Designing a minibinder against a four helix bundle protein from Chloroflexota

Target sequence: MSDKFVKFEDWEKTVPDFIKKDSLWESLYYRVALYLYDLVWDDCEILQKDFRAKNNVGQVVRSSGGISANMEEAAGRGIGTPDYVRILKISLDEIRETRGWYYRSRHALPSELLEHRFKVIDRLKALVVNTLNSHKGNLGKKK

Starting binder: MKSFQEILFILEEDPDPKILDKVGKGFKKAKLFPAMTSDEARKKNRKYLVKNEGVSEKDADKQFKNGIKELKKLLKEAKKKQ

Backbone model:
Amino acid sequence: MSDKFVKFEDWEKTVPDFIKKDSLWESLYYRVALYLYDLVWDDCEILQKDFRAKNNVGQVVRSSGGISANMEEAAGRGIGTPDYVRILKISLDEIRETRGWYYRSRHALPSELLEHRFKVIDRLKALVVNTLNSHKGNLGKKK
Amino acid sequence: MKSFQEILFILEEDPDPKILDKVGKGFKKAKLFPAMTSDEARKKNRKYLVKNEGVSEKDADKQFKNGIKELKKLLKEAKKKQ
Repeated sequence: MSDKFVKFEDWEKTVPDFIKKDSLWESLYYRVALYLYDLVWDDCEILQKDFRAKNNVGQVVRSSGGISANMEEAAGRGIGTPDYVRILKISLDEIRETRGWYYRSRHALPSELLEHRFKVIDRLKALVVNTLNSHKGNLGKKK
Repeated sequence: MKSFQEILFILEEDPDPKILDKVGKGFKKAKLFPAMTSDEARKKNRKYLVKNEGVSEKDADKQFKNGIKELKKLLKEAKKKQ
């Protein structure tokens, strides 16, 4: 029924153990961000074949890669600190930009694939927004 | 072992009728799914979110409650398709 896309659980099995050893791997939003990047990578194979869409490849690869990269940087600042929150907001910006590139790429992607990608992106956005909202009081106090 | 948030993500991405039926039977029996939504399940979810996402204990419990609502929605939708 859902054989039209790589499922999260199946993707997770392909990730090497040396990646899974990082404590950040325990965070669902980080695993989903990496999952999304690999989905983007596969979708770029389709985008590169359409002359009008191939320019979106560089943009969506950069923005989707920035999601997990900023989560890595945020964790390095110490989870729950003001710097963690500030940098995690940059990941949220990248999630929003990645969503935009999928919408702009809609003409070159199958509709069922696109529907799945928006579900993953929007769920990732919700996970990050929920985390940021829990730190809302810290943001107002830091200045 | 999968966290509650991960189980919810998996079911939202690809609703598996077998998993959803098992969860729905737990709801009806009260012991299995109330045990999964009980103090133990709530504390496990709280520990996960605090440690891994920097969420306050209060907000983690709020997210658990909201997640239970979403799971019930998925169960309702699965029944309509049968």

All structures and binding effects described here are computed predictions, not measurements.

Round 1. D59S shortens an aspartate in the binder's fourth helix that rests against target S134. Predicted affinity falls. The variant cannot be placed reliably on the target, so there are no contacts to explain why.

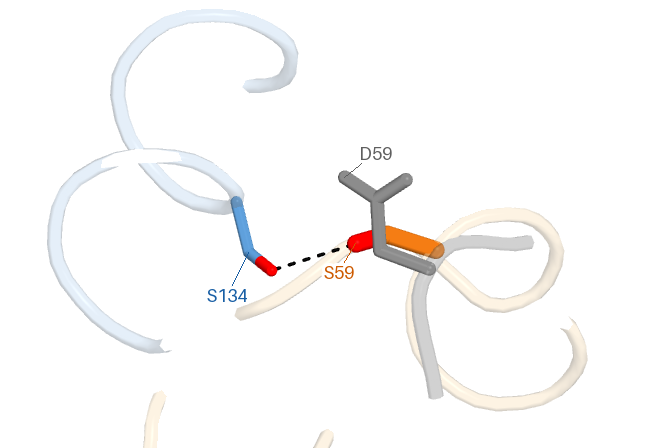
D59S beside target S134, with the old side chain gray, the new one orange and the target's residues blue. These views use one predicted model apiece and draw its polar contacts as dashes; the text goes by what most predictions agree on, which may be fewer bonds.

Round 2. N45F puts an aromatic ring in the binder's third helix, where the asparagine has no regular contact with the target. The calculation disfavors it and finds no dependable binding mode. Any effect may be indirect, through the binder's own fold.

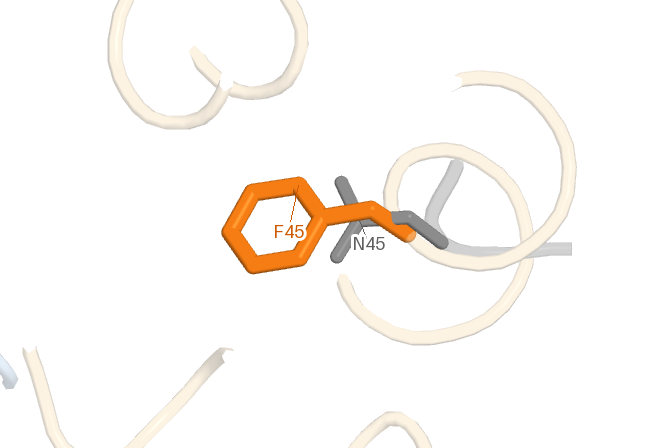
N45F laid onto the earlier design's pose, with no target residue close enough to draw.

Round 3. E53R reverses the charge of a binder glutamate that lies against target Y29 and hydrogen-bonds to T131. It scores below the baseline. The complex becomes uncertain, perhaps because arginine is longer and cannot accept a hydrogen bond as the carboxylate can.

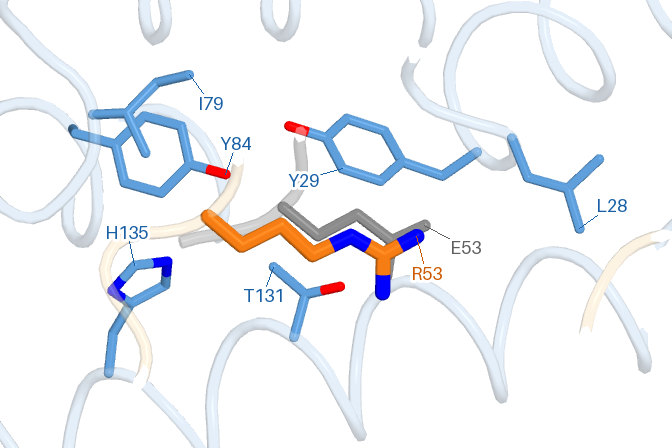
E53R among target residues including Y29, T131 and H135.

Round 4. Y48F removes the hydroxyl through which the binder's tyrosine bonds to the backbone of target E26 and L28. The variant comes out behind in the prediction. Its placement is unreliable, but since the ring is kept, the lost hydrogen bonds are the likely cause.

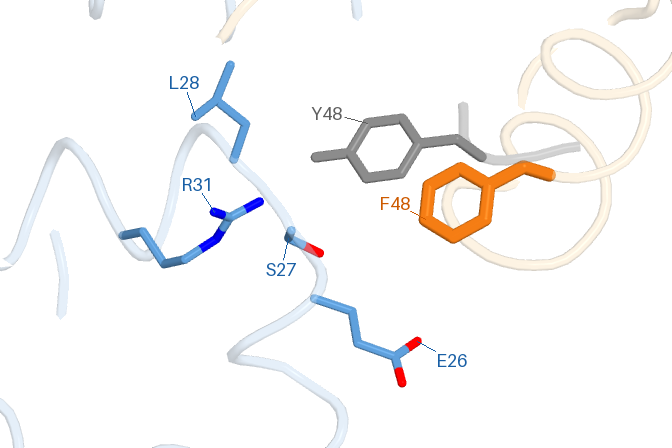
Y48F laid onto the earlier design's pose, near target E26, S27, L28 and R31.

Round 5. E12K, E13M and D59S arrive together. Binder E12 forms a salt bridge with target R123, and D59 touches S134. Binder E13 lies against target F5, Y35 and H116, hydrogen-bonding to the last two and to the F8 backbone. Predicted affinity rises, and all three edits enter the baseline. M13 now nestles against target K119, V120 and R123, K12 sits by the like-charged R123, and both make backbone hydrogen bonds to K119. S59 only grazes S134. Elsewhere, binder V55 gains target H135, while binder K2 and F9 lose target E9 and Y35, respectively. Methionine plausibly suits the valine and the aliphatic stems of the two basic residues, though neither first-helix edit is tested alone.

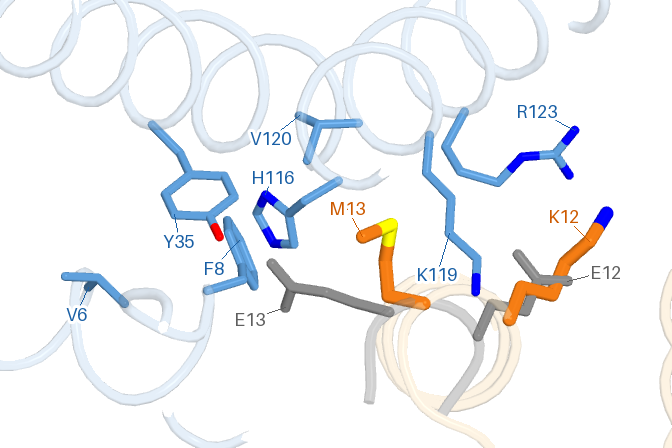
E13M and E12K near target Y35, H116, K119, V120 and R123.

Round 6. F27M replaces a phenylalanine in the binder's second helix that stays clear of the target. Predicted affinity holds about level, and the baseline stands. Methionine stays clear too, so this looks like a tolerated hydrophobic swap outside the interface.

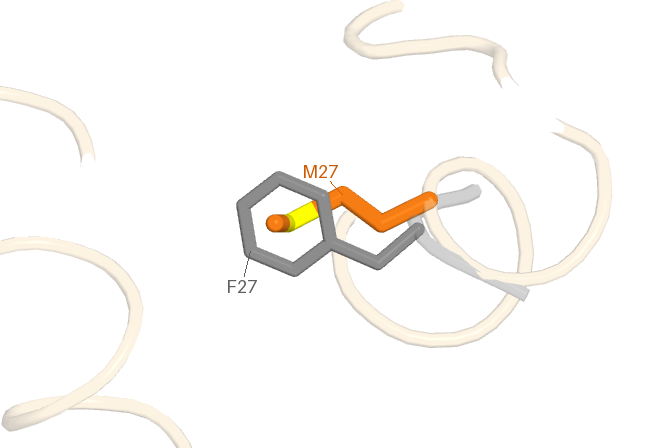
F27M, with no target residue within drawing range.

Round 7. K51W replaces the third-helix lysine that forms a salt bridge with target E26. This scores below the baseline. Tryptophan finds no lasting partner, and binder V55 loses target H135. The ring apparently offers nothing to make up for the charge pair.

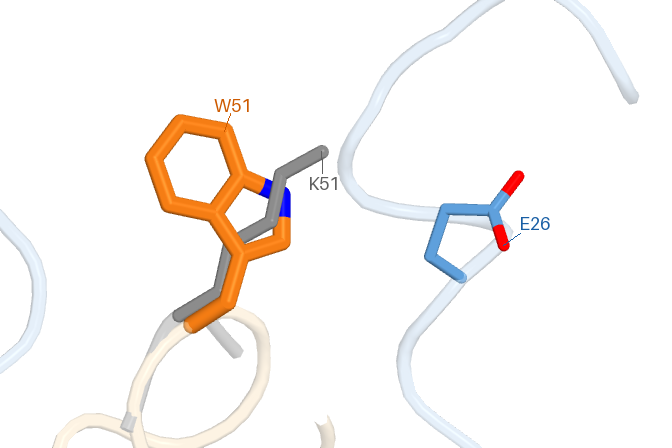
K51W beside target E26.

Round 8. F9D, N52Q and Q63S change three binder helices at once. F9 sits against target F8, V32 and R123, N52 touches E26, and Q63 hydrogen-bonds to S134. Predicted affinity falls sharply. No trustworthy complex emerges. Putting a carboxylate in a largely hydrophobic site is the obvious suspect, but the three effects cannot be separated.

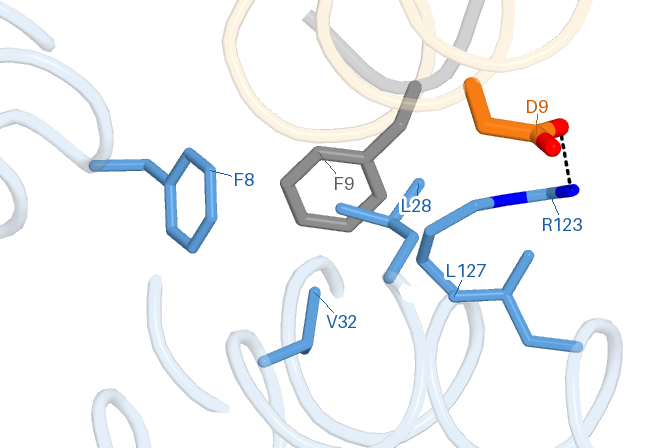
F9D among target F8, L28, V32, R123 and L127.

Round 9. N52D turns the binder amide next to target E26 into an acid of nearly the same shape. It comes out far behind in the prediction. The docking is again unresolved, and repulsion between two neighboring carboxylates is the simplest reading.

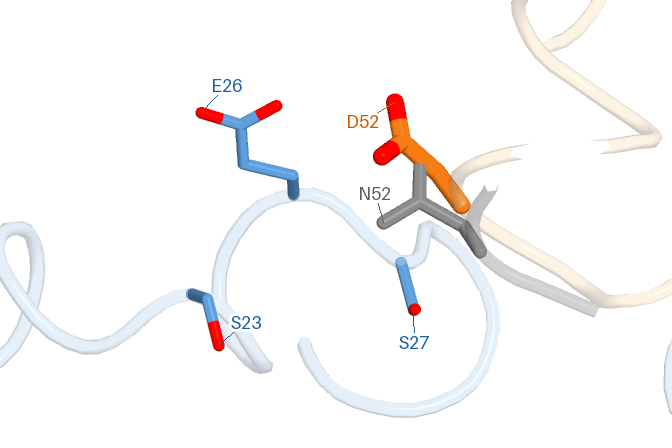
N52D near target S23, E26 and S27.

Round 10. Q63Y replaces the fourth-helix glutamine that hydrogen-bonds to target S134. The calculation disfavors the change. Tyrosine instead lies against target N130 and bonds to its backbone, while binder V55 loses target H135. The new contacts seem a poor trade for the old ones.

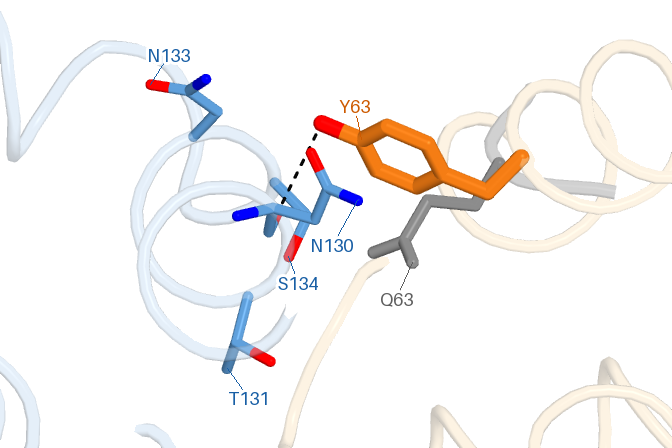
Q63Y near target N130, T131, N133 and S134.

Round 11. N52Y, K58F and S59A are combined. Binder N52 touches target E26, K58 has no regular partner, and S59 brushes S134. The trio scores below the baseline. Y52 keeps the E26 contact and adds a backbone hydrogen bond to target S27, F58 finds no partner, and A59 rests on S134. Binder Y48 gains contact with E26, but K51 loses its salt bridge there. That loss may matter, although no single edit can be blamed.

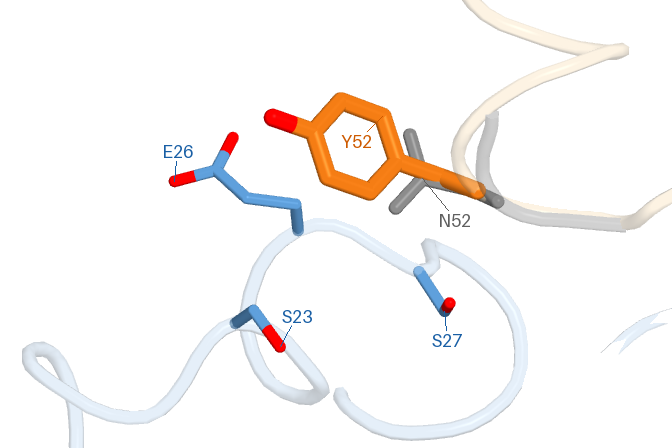
N52Y near target S23, E26 and S27.

Round 12. V55F enlarges a binder loop residue that sits against target S134 and H135. Predicted affinity falls. The ring contacts T131 and S134 but not H135, and binder Q63 loses its hydrogen bond to S134. Phenylalanine is probably too bulky to fit without disturbing its neighbors.

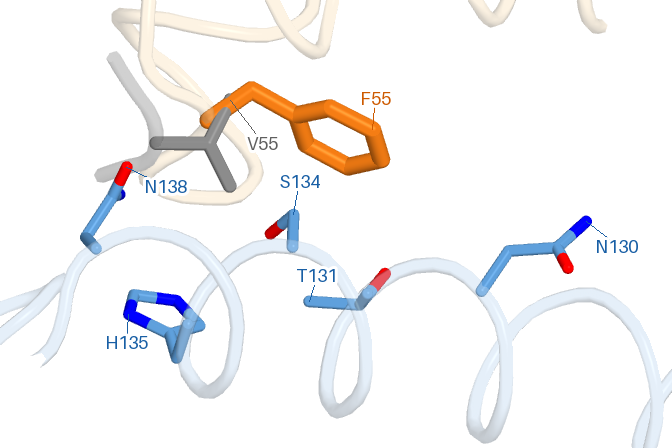
V55F among target residues including T131, S134 and H135.

Round 13. N52T puts a short, branched side chain in place of the binder asparagine touching target E26. It comes out ahead in the prediction and joins the baseline. T52 fits against both E26 and S27, binder Y48 gains side-chain contact with E26, and S59 hydrogen-bonds to the target's S134 backbone. A compact, uncharged residue seems to let this region seat more closely.

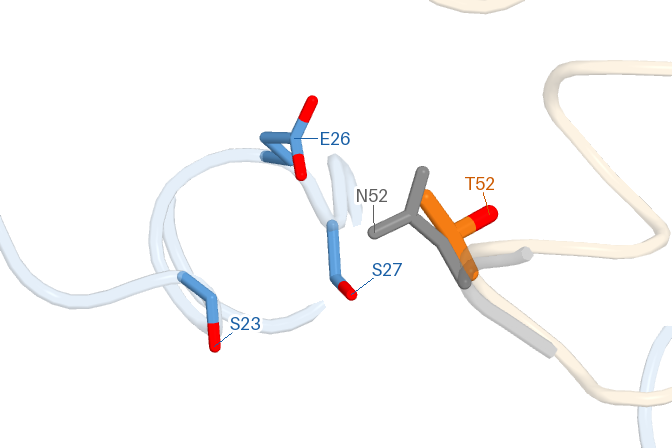
N52T near target S23, E26 and S27.

Round 14. K22R changes a second-helix lysine that does not engage the target. The variant scores about even with the baseline and is not kept. Arginine retains the charge and likewise makes no lasting contact.

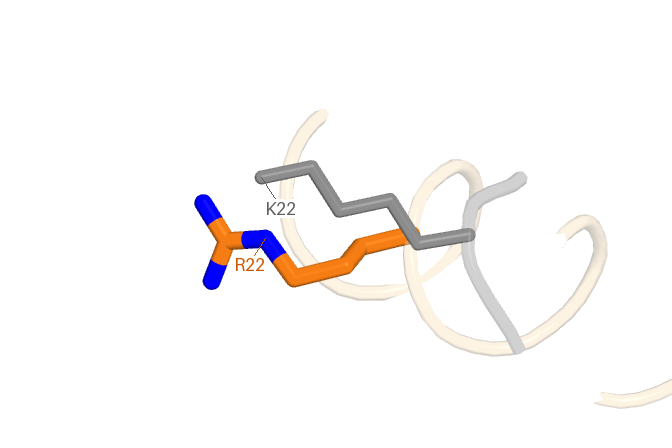
K22R, with no target residue near enough to show.

Round 15. Q5Y replaces a first-helix glutamine that by now only skims target L28. The calculation favors it, and it becomes part of the baseline. Y5 lies against target L28 and L127, and binder F9 also reaches L127. Binder K2 gains a salt bridge to target E12, though it nears the like-charged R31. Binder E6 moves away from target F8 and E12, and K12 loses its backbone bond to K119. The ring probably helps by covering two leucines and extending the hydrophobic patch around F9.

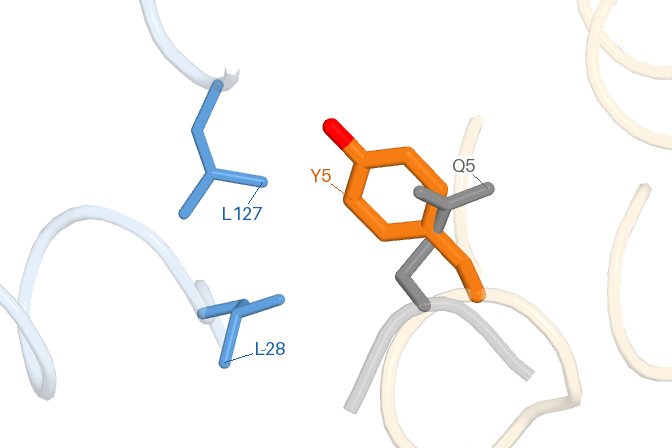
Q5Y with target L28 and L127.

Round 16. K22R is tried on the updated baseline, where the lysine still has no target partner. Predicted affinity is essentially unchanged, and the edit is left out. Arginine again remains outside the interface.

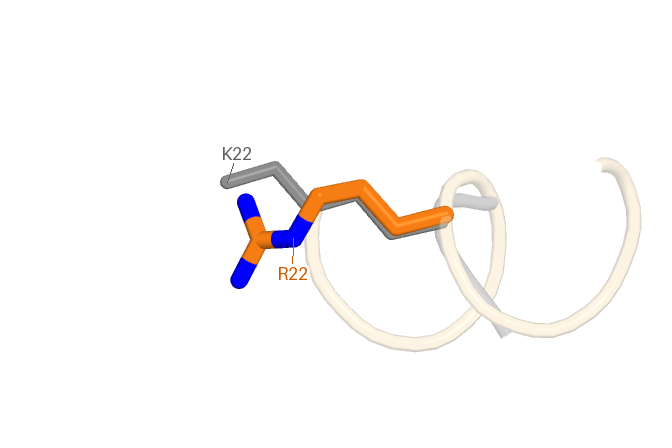
K22R, with no target residue close enough to draw.

Round 17. K22R, T52N and Q63M come together. Binder K22 has no partner, T52 touches target E26 and S27, and Q63 hydrogen-bonds to S134. The combination scores far below the baseline. R22 stays unengaged, N52 keeps both neighbors and adds a backbone bond to S27, and M63 only brushes S134. Binder M13 also stops resting against target K119, and Y48 against E26. Since K22R is neutral alone, undoing round 13 and losing the glutamine's hydrogen bond are the likelier causes, in unknown proportions.

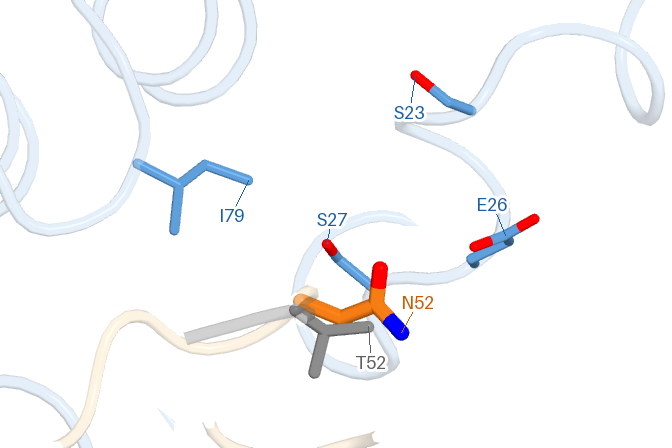
T52N near target S23, E26, S27 and I79.

The best design is the baseline from round 15, carrying Q5Y, E12K, E13M, N52T and D59S. Its predicted affinity is far above the starting binder's, and its interface is modelled with confidence.

Final binder: MKSFYEILFILKMDPDPKILDKVGKGFKKAKLFPAMTSDEARKKNRKYLVKTEGVSEKSADKQFKNGIKELKKLLKEAKKKQ

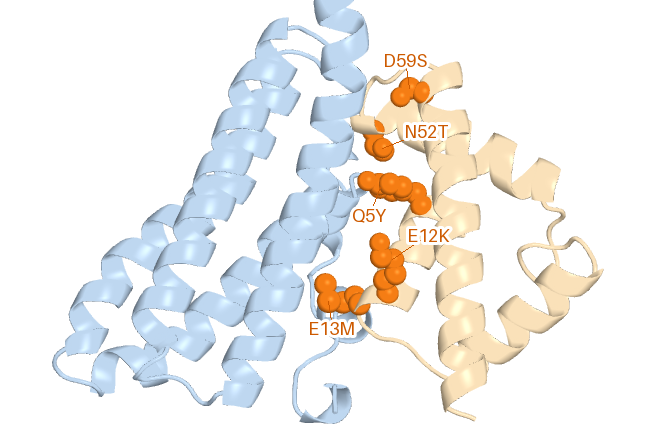
The final complex, with the target pale blue, the binder pale orange and side chains that differ from the start as orange spheres.

On the binder's first helix, the predictions favor a hydrophobic face: aromatic Y5 and F9 over the target patch of F8, L28, V32 and L127, with M13 against K119, V120 and R123. Binder K2 and E6 add salt bridges to target E12 and R31. K12 and S59 are less certain, since both arrive with M13 and D59S is disfavored alone.

Around target E26, the predictions favor the binder's Y48 hydroxyl for backbone hydrogen bonds, a positive charge at 51 and a compact, neutral threonine at 52. Along target T131, S134 and H135, they favor glutamate at 53, a small valine at 55 and a hydrogen-bonding glutamine at 63. They disfavor an acid at 52, a charge reversal at 53, and aromatic substitutions at 45, 51, 55 and 63. In these models, a new ring pays where it has leucines to cover, and not where it displaces a salt bridge or hydrogen bond.